# Side chains at a minibinder interface

The starting design is a 77-residue minibinder: QFHYDKDLMIDFARKMRKIVKKHAKSPHKKIRQLEQVERELKEGGKSPQTRKDLAYLLRQIMRRQSKRVRKKILALV

Its target is a 2Fe-2S ferredoxin-type domain-containing protein from Actinomycetes: MSDEPTPLRNGPVATAAAGAVPDEITIKLDGRTTAAPYSAGDTILQTARMAGLQAPSSCEIGSCATCMARITHGSARMLNNDALEPDEVDEGWVLTCQALPTSCTVRVEYE

Backbone model:
């Protein structure tokens, strides 16, 4: 009797927001651009490291700015940010040690 | 091998901190970051990669300044 099917949730596509992650991150570092494979749950910094890049870092907890880079396309959220001002975040600056991609395309530049 | 001259970096960080403290709109976090650079470089024993990372941090602090503040920093050479 309780056979009213629960839809797969709300709709097939619109609820994949938690799965809106890229297959790869484009990373510019030291004048070179690398397409780094991305695994869901990894930070941008970890993704850079897995691709063999020596991305800058220090604290890796969001309290310093050494790992910062600028997202030029796409978006990310930060687990913690005690180093960047809100207007800097609005300009695309991100602490890559704390940043998780939230779009299907992400480009980040260490400049 | 690239060199990040420790003494020049300390001097630059000090000059930048002075200007940022006096003229920047939201100076506190940048001052803390500059003080960390100065402290780490003065402690010595830093690897070339660590010096490169600190130079990167200095450059990014500079890039986050307004045009007016950057001009004042650059005038100190």
């Amino acid at each position: 009797m309780s056979d009213e099917p629960t839809p797969l949730r709300n709709g097939p596509v619109a609820t994949a927001a938690a799965g809106a992650v890229p297959d790869e991150i484009t990373i510019k570092l030291d004048g070179r651009t690398t397409a780094a494979p991305y695994s869901a749950g990894d930070t941008i910094l970890q993704t850079a490291r897995m691709a063999g890049l020596q991305a800058p870092s220090s604290c890796e907890i969001g309290s310093c700015a050494t790992c910062m880079a600028r997202i030029t396309h796409g978006s990310a959220r930060m687990l913690n940010n005690d180093a960047l001002e809100p207007d800097e975040v609005d300009e695309g600056w991100v602490l890559t040690c704390q940043a998780l991609p939230t779009s299907c395309t992400v480009r980040v530049e260490y400049e | 091998q690239f060199h990040y001259d420790k003494d020049l970096m300390i001097d630059f960080a000090r000059k930048m901190r002075k200007i940022v403290k006096k003229h920047a709109k939201s100076p506190h976090k940048k001052i803390r970051q500059l003080e960390q650079v100065e402290r780490e470089l003065k402690e010595g024993g830093k690897s070339p990669q660590t010096r490169k990372d600190l130079a990167y941090l200095l450059r990014q602090i500079m890039r986050r300044q307004s045009k007016r503040v950057r001009k004042k920093i650059l005038a100190l050479v």

The binder's second helix lies along the target's acidic stretch from Asp82 to Glu88, while its third helix covers target Pro56, Ala65, Thr66, Met68 and Trp93. All structures and binding effects here come from computation, not experiment. Each variant makes replacements in the parent sequence, meaning the best binder design so far.

## 1. Arg32Lys/Gln49Leu

Q: Arg32 hydrogen-bonds to the backbone of target Asp82, and Gln49 grazes target Gln54. Would ordering Arg32Lys/Gln49Leu give us a better predicted binder?

A: No, a far worse one, with no reliable pose. Lysine may miss arginine's backbone bond, but either replacement could be responsible.

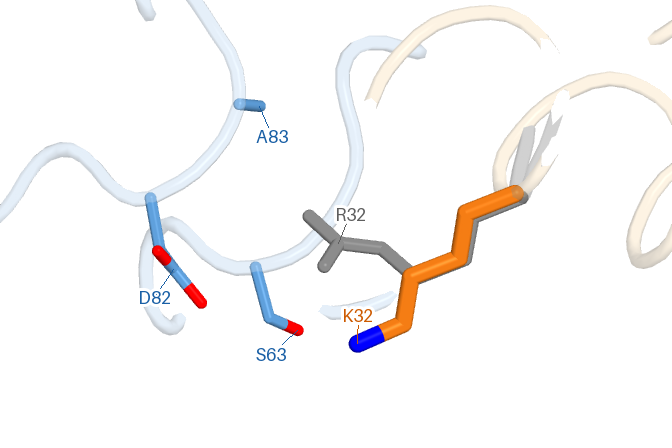
Arg32Lys overlaid on the parent pose, with the old side chain gray, the new one orange, and target Ser63, Asp82 and Ala83 blue. Here and below, any dashes link polar atoms that lie close in one sampled model; some don't hold up in repeat predictions, and the text doesn't count them.

## 2. Gln33Ile

Q: Gln33 hydrogen-bonds to the backbone of target Ala83. Does Gln33Ile retain, exceed or fall short of the parent sequence's predicted binding?

A: It falls short, and its placement is uncertain. Isoleucine's side chain cannot form hydrogen bonds, which probably costs it this anchor.

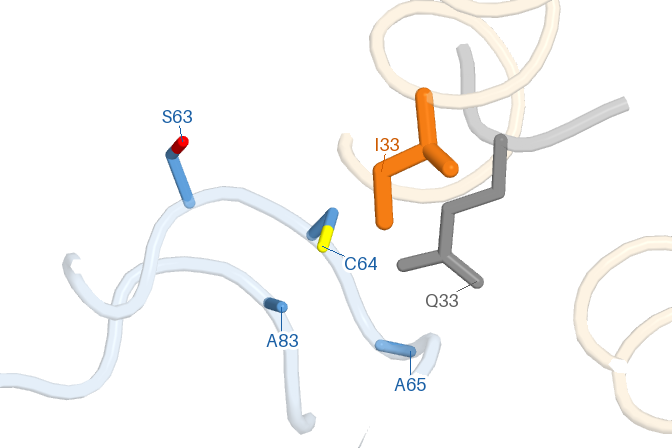
Gln33Ile beside target Cys64, Ala65 and Ala83.

## 3. Lys30Tyr

Q: Lys30 forms a salt bridge with target Glu88. Is Lys30Tyr predicted to bind worse than the parent sequence?

A: Yes, far worse. No dependable pose emerges, plausibly because neutral tyrosine cannot supply the charge that pairs with the glutamate.

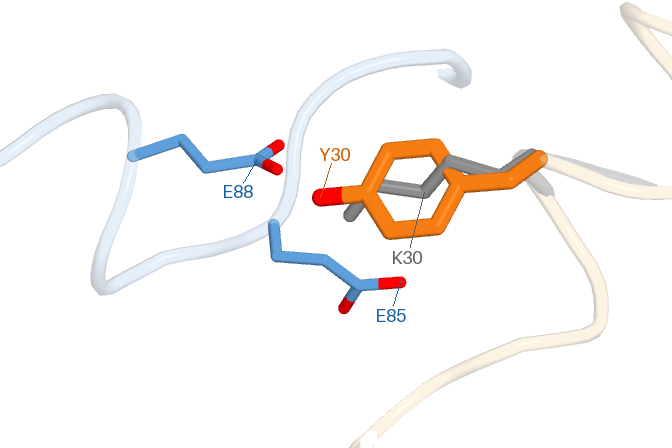
Lys30Tyr overlaid on the parent pose, near target Glu85 and Glu88.

## 4. Ser26Leu

Q: Ser26, in a binder loop, rests against target Glu85. Should we expect a better binder from Ser26Leu?

A: No, the prediction is far worse and the pose unresolved. A bulky, greasy side chain may suit this acidic edge poorly.

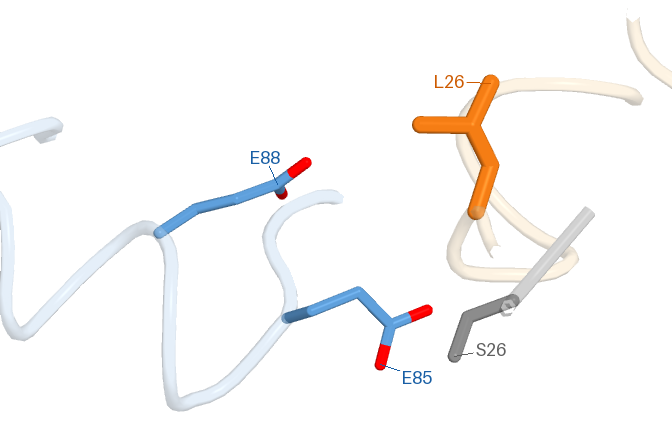
Ser26Leu overlaid on the parent pose, near target Glu85 and Glu88.

## 5. Gln36His

Q: Gln36, on the second helix, has no lasting target contact. Does Gln36His match, exceed or trail the parent sequence in modelled binding?

A: It exceeds it by a wide margin and becomes the parent sequence. His36 hydrogen-bonds to target Ser58 and nestles against Ser58 and Cys64, while binder Gln33 also meets Cys64. The polar ring seems to turn an idle position into an anchor.

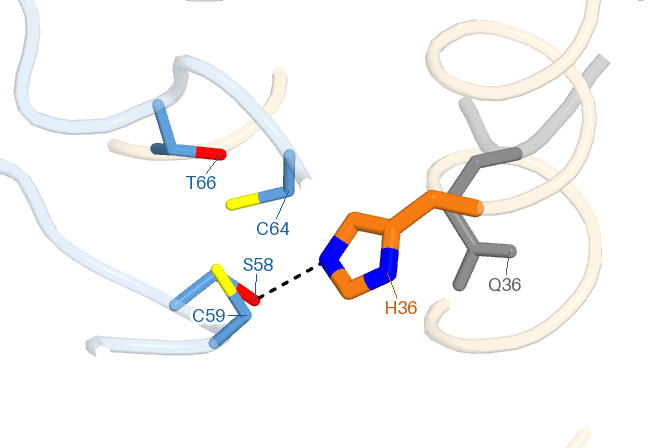
Gln36His beside target Ser58, Cys59, Cys64 and Thr66.

## 6. Ser26Lys/Leu54Met

Q: Ser26 now only brushes target Glu85, and third-helix Leu54 skims target Ser58 and Thr66. Is Ser26Lys/Leu54Met expected to bind worse?

A: No, it is predicted to bind better, and both replacements carry forward. Lys26 lies against target Glu85 and Met54 against Thr66, although contacts with target Asp82, Gln54 and Ser57 lapse. Complementary charge and methionine's flexible reach may each help, but neither is tested alone.

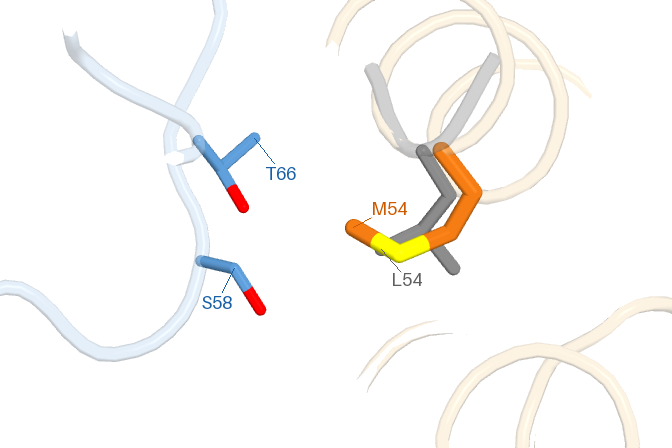
Leu54Met beside target Ser58 and Thr66.

## 7. Lys29Arg/Gln33Leu

Q: Lys29 touches target Ala83, bonds to Leu84's backbone and pairs with Glu85. Binder Gln33 touches target Cys64 and Ala65 and bonds to Ala83's backbone. Would Lys29Arg/Gln33Leu give us a better binder?

A: No, predicted binding is far worse. Arg29 keeps lysine's contacts, while Leu33 keeps the packing but loses the hydrogen bond. Binder Lys26 leaves target Glu85, and binder Arg32 gains a bond to target Ser63. Together with Gln33Ile, this suggests that the glutamine's amide matters, though Arg29 may share the blame.

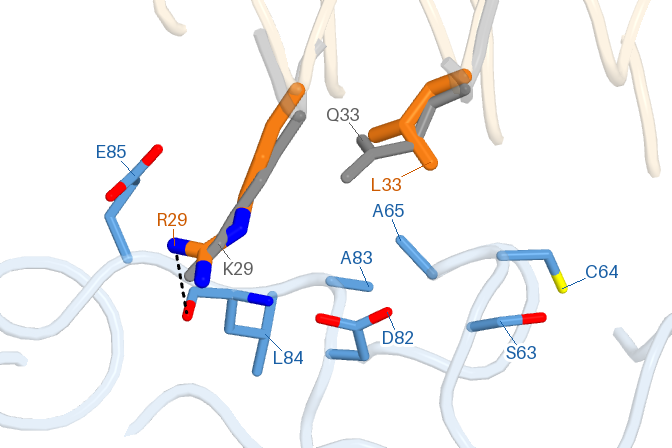
Lys29Arg/Gln33Leu beside target Cys64, Ala65, Ala83, Leu84 and Glu85.

## 8. Arg63Leu

Q: Third-helix Arg63 touches target Trp93 and holds Glu111 through a salt bridge and a backbone bond. Does Arg63Leu retain, exceed or fall short of the parent sequence's computed binding?

A: It roughly retains it, and the parent sequence stays. Leu63 makes no persistent contact, and binder Arg64 loses its bridge to target Glu88. The contacts do not explain why this costs so little.

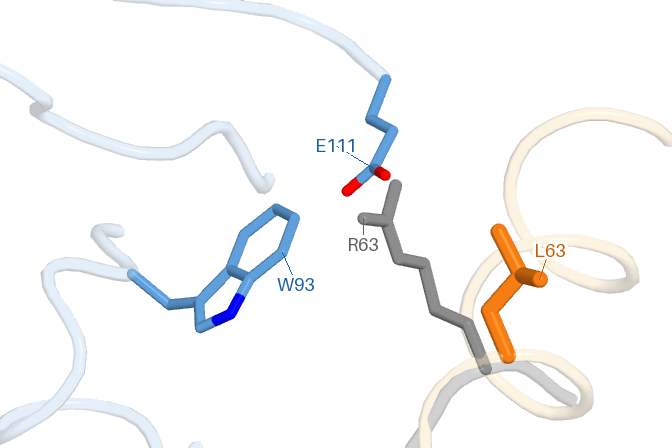
Arg63Leu beside target Trp93 and Glu111.

## 9. Lys26Ser/Asp53Gln

Q: Lys26 leans on target Glu85, and third-helix Asp53 on target Pro56. Is Lys26Ser/Asp53Gln predicted to bind worse?

A: Yes, worse. Both contacts survive, and Gln53 bonds to the backbone of target Ser57. However, binder Lys29 loses its salt bridge, and binder His36 and Met54 lose packing, which may outweigh the gain.

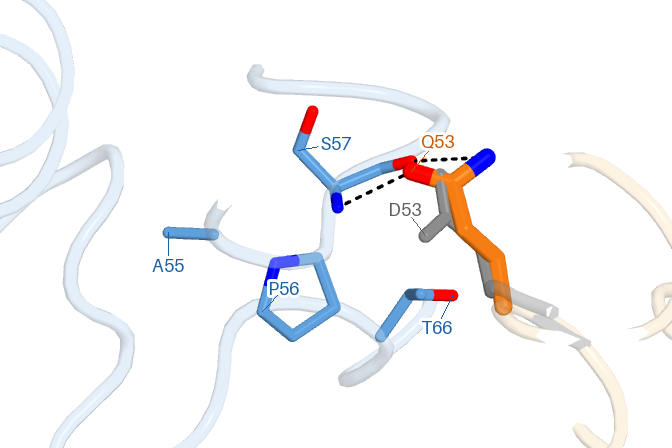
Asp53Gln beside target Pro56, Ser57 and Thr66.

## 10. His36Val/Asp53Ser/Arg64Asn

Q: His36 engages target Ser58 and Cys64, Asp53 touches target Pro56, and third-helix Arg64 reaches target Met68, Ala83 and Glu88. Would ordering His36Val/Asp53Ser/Arg64Asn improve on what we have?

A: No, modelled binding is far worse. Val36 keeps only target Cys64, Ser53 adds a bond to target Ser57, and Asn64 is left with a hydrogen bond to target Glu88. Losing histidine's anchor and arginine's reach and charge probably both hurt.

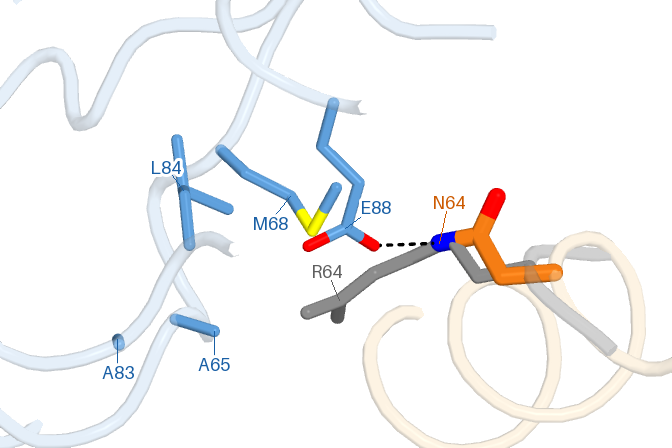
Arg64Asn beside target Met68, Ala83 and Glu88.

## 11. Gln60Tyr

Q: Third-helix Gln60 sits against target Met68 and bonds to Glu111's backbone. Does Gln60Tyr keep, surpass or fall below the parent sequence's predicted binding?

A: It falls below. Tyr60 contacts target Met68 and Trp93 and bonds to Glu88 instead of Glu111. Its neighbours gain contacts too, but binder Arg64 leaves Met68. The ring may crowd this patch, though the contacts give no clear explanation.

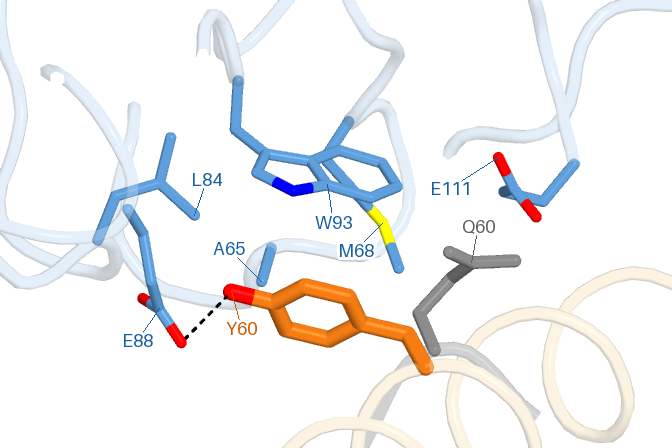
Gln60Tyr beside target Met68, Glu88, Trp93 and Glu111.

## 12. His28Lys/Arg63Leu/Arg64Lys

Q: Second-helix His28 has no stable target contact, Arg63 holds target Trp93 and Glu111, and Arg64 meets target Met68, Ala83 and Glu88. Is His28Lys/Arg63Leu/Arg64Lys computed to bind worse?

A: No, it is predicted to bind better and becomes the parent sequence. Lys28 remains unengaged, Leu63 grazes target Glu111, and Lys64 fits against target Met68, Glu88 and Trp93. Since Arg63Leu alone is neutral, the gain may come from Lys64's fit or Lys28's distant attraction to the acidic surface.

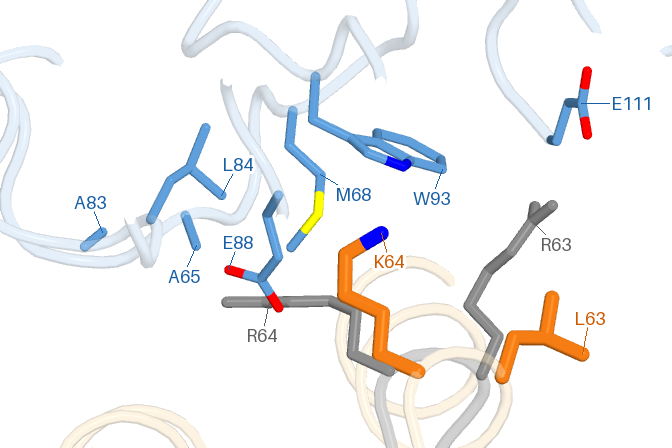
Arg63Leu/Arg64Lys beside target Met68, Glu88, Trp93 and Glu111.

## 13. Lys64Ile

Q: Lys64 lies across target Met68, Glu88 and Trp93. Would Lys64Ile give us a better predicted binder?

A: No, a far worse one. Ile64 touches only Met68, and salt bridges to target Glu85 and Asp30 disappear elsewhere. This site apparently prefers a long chain with a positive tip.

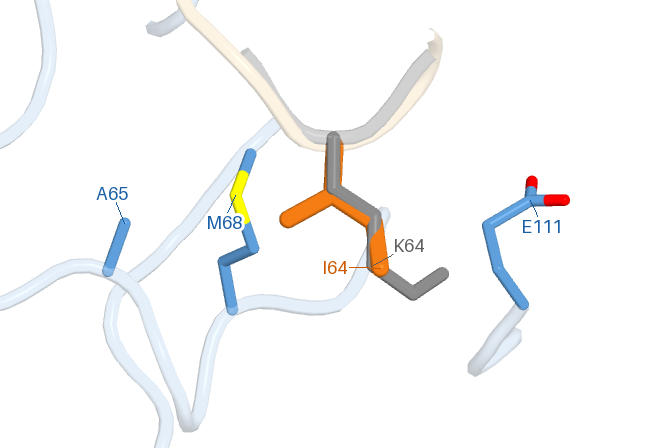
Lys64Ile near target Ala65, Met68 and Glu111, with the parent binder overlaid on the new pose.

## 14. Arg32Lys/Tyr56Arg/Lys64Arg

Q: Arg32 brushes target Asp82, third-helix Tyr56 rests on target Pro56 and Tyr110 while bonding to Met68's backbone, and Lys64 spans target Met68, Glu88 and Trp93. Does Arg32Lys/Tyr56Arg/Lys64Arg retain, exceed or fall short of the parent sequence's modelled binding?

A: It falls short. Lys32 disengages, while Arg56 bridges to target Asp30 and Arg64 to target Glu88 and Glu91. These salt bridges may not repay the loss of tyrosine's ring packing and Met68 bond.

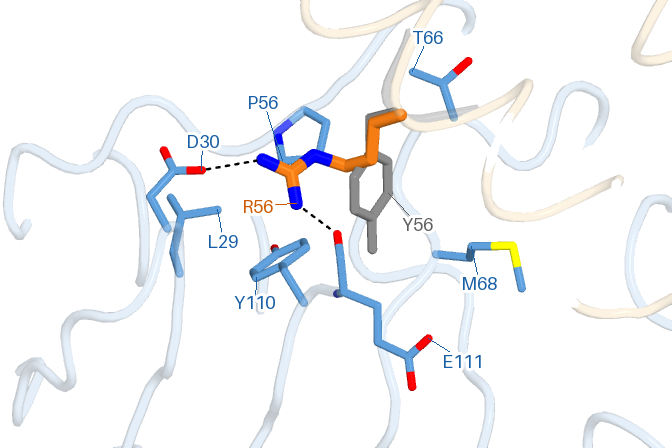
Tyr56Arg beside target Asp30, Pro56, Met68, Tyr110 and Glu111.

## 15. Lys29Thr/Gln49Met/Leu63Asn

Q: Lys29 grips target Ala83, Leu84 and Glu85, while binder Gln49 and Leu63 skim target Gln54 and Glu111, respectively. Is Lys29Thr/Gln49Met/Leu63Asn predicted to bind worse?

A: Yes, far worse, without a trustworthy pose. Short, neutral threonine is the likeliest cause, given lysine's contacts, but its effect is not isolated.

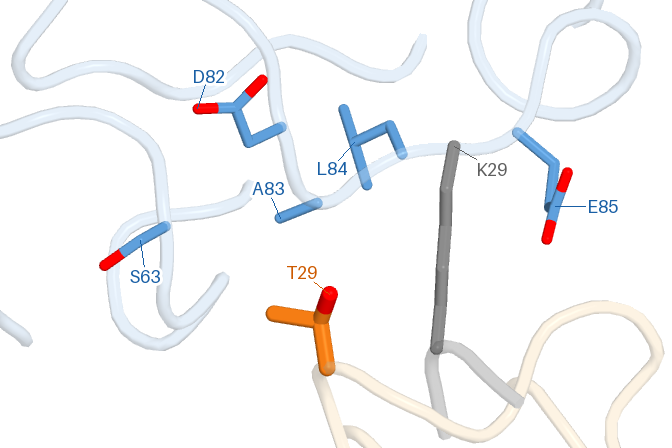
Lys29Thr overlaid on the parent pose, near target Ala83, Leu84 and Glu85.

## 16. Asp53Glu

Q: Asp53 sits against target Pro56. Would ordering Asp53Glu give us a better binder?

A: No, it is predicted to be far worse and cannot be placed reliably. The charge is unchanged, so the extra length may be more than this spot accepts.

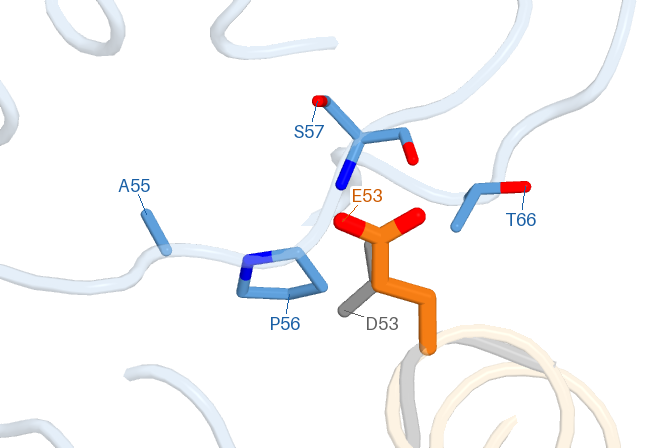
Asp53Glu overlaid on the parent pose, near target Pro56, Ser57 and Thr66.

## What this target wants

The best design is variant 12, predicted to bind far better than the start and with a confidently modelled interface: QFHYDKDLMIDFARKMRKIVKKHAKKPKKKIRQLEHVERELKEGGKSPQTRKDMAYLLRQIMLKQSKRVRKKILALV

It carries Ser26Lys/His28Lys/Gln36His/Leu54Met/Arg63Leu/Arg64Lys.

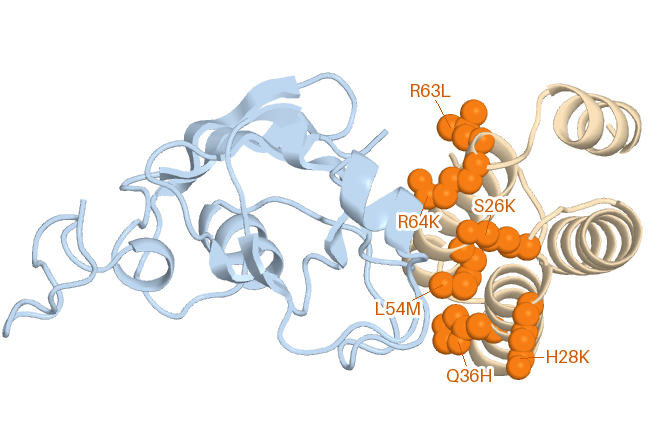
The final complex, with the target pale blue, the binder pale orange and side chains that differ from the start as orange spheres.

The predictions favor lysines at binder positions 26, 29 and 30, facing target Glu85 and Glu88, and at 64, where the chain also covers target Met68 and Trp93. They favor hydrogen-bonding side chains at Gln33, His36 and Gln60, which reach target Ala83, Ser58 and Glu111, respectively. Binder Asp53, Met54, Tyr56 and Leu57 supply packing around target Pro56 and Thr66. Binder Lys52 pairs with target Asp30 and binder Arg59 bonds to target Glu111, though neither is varied. Position 63 can do without its charge.

The predictions argue against uncharged, hydrophobic replacements at 26, 30, 33 and 64, a longer side chain at 53, and tyrosine at 60. They also favor preserving established anchors, since variants that add a hydrogen bond or salt bridge can still lose overall.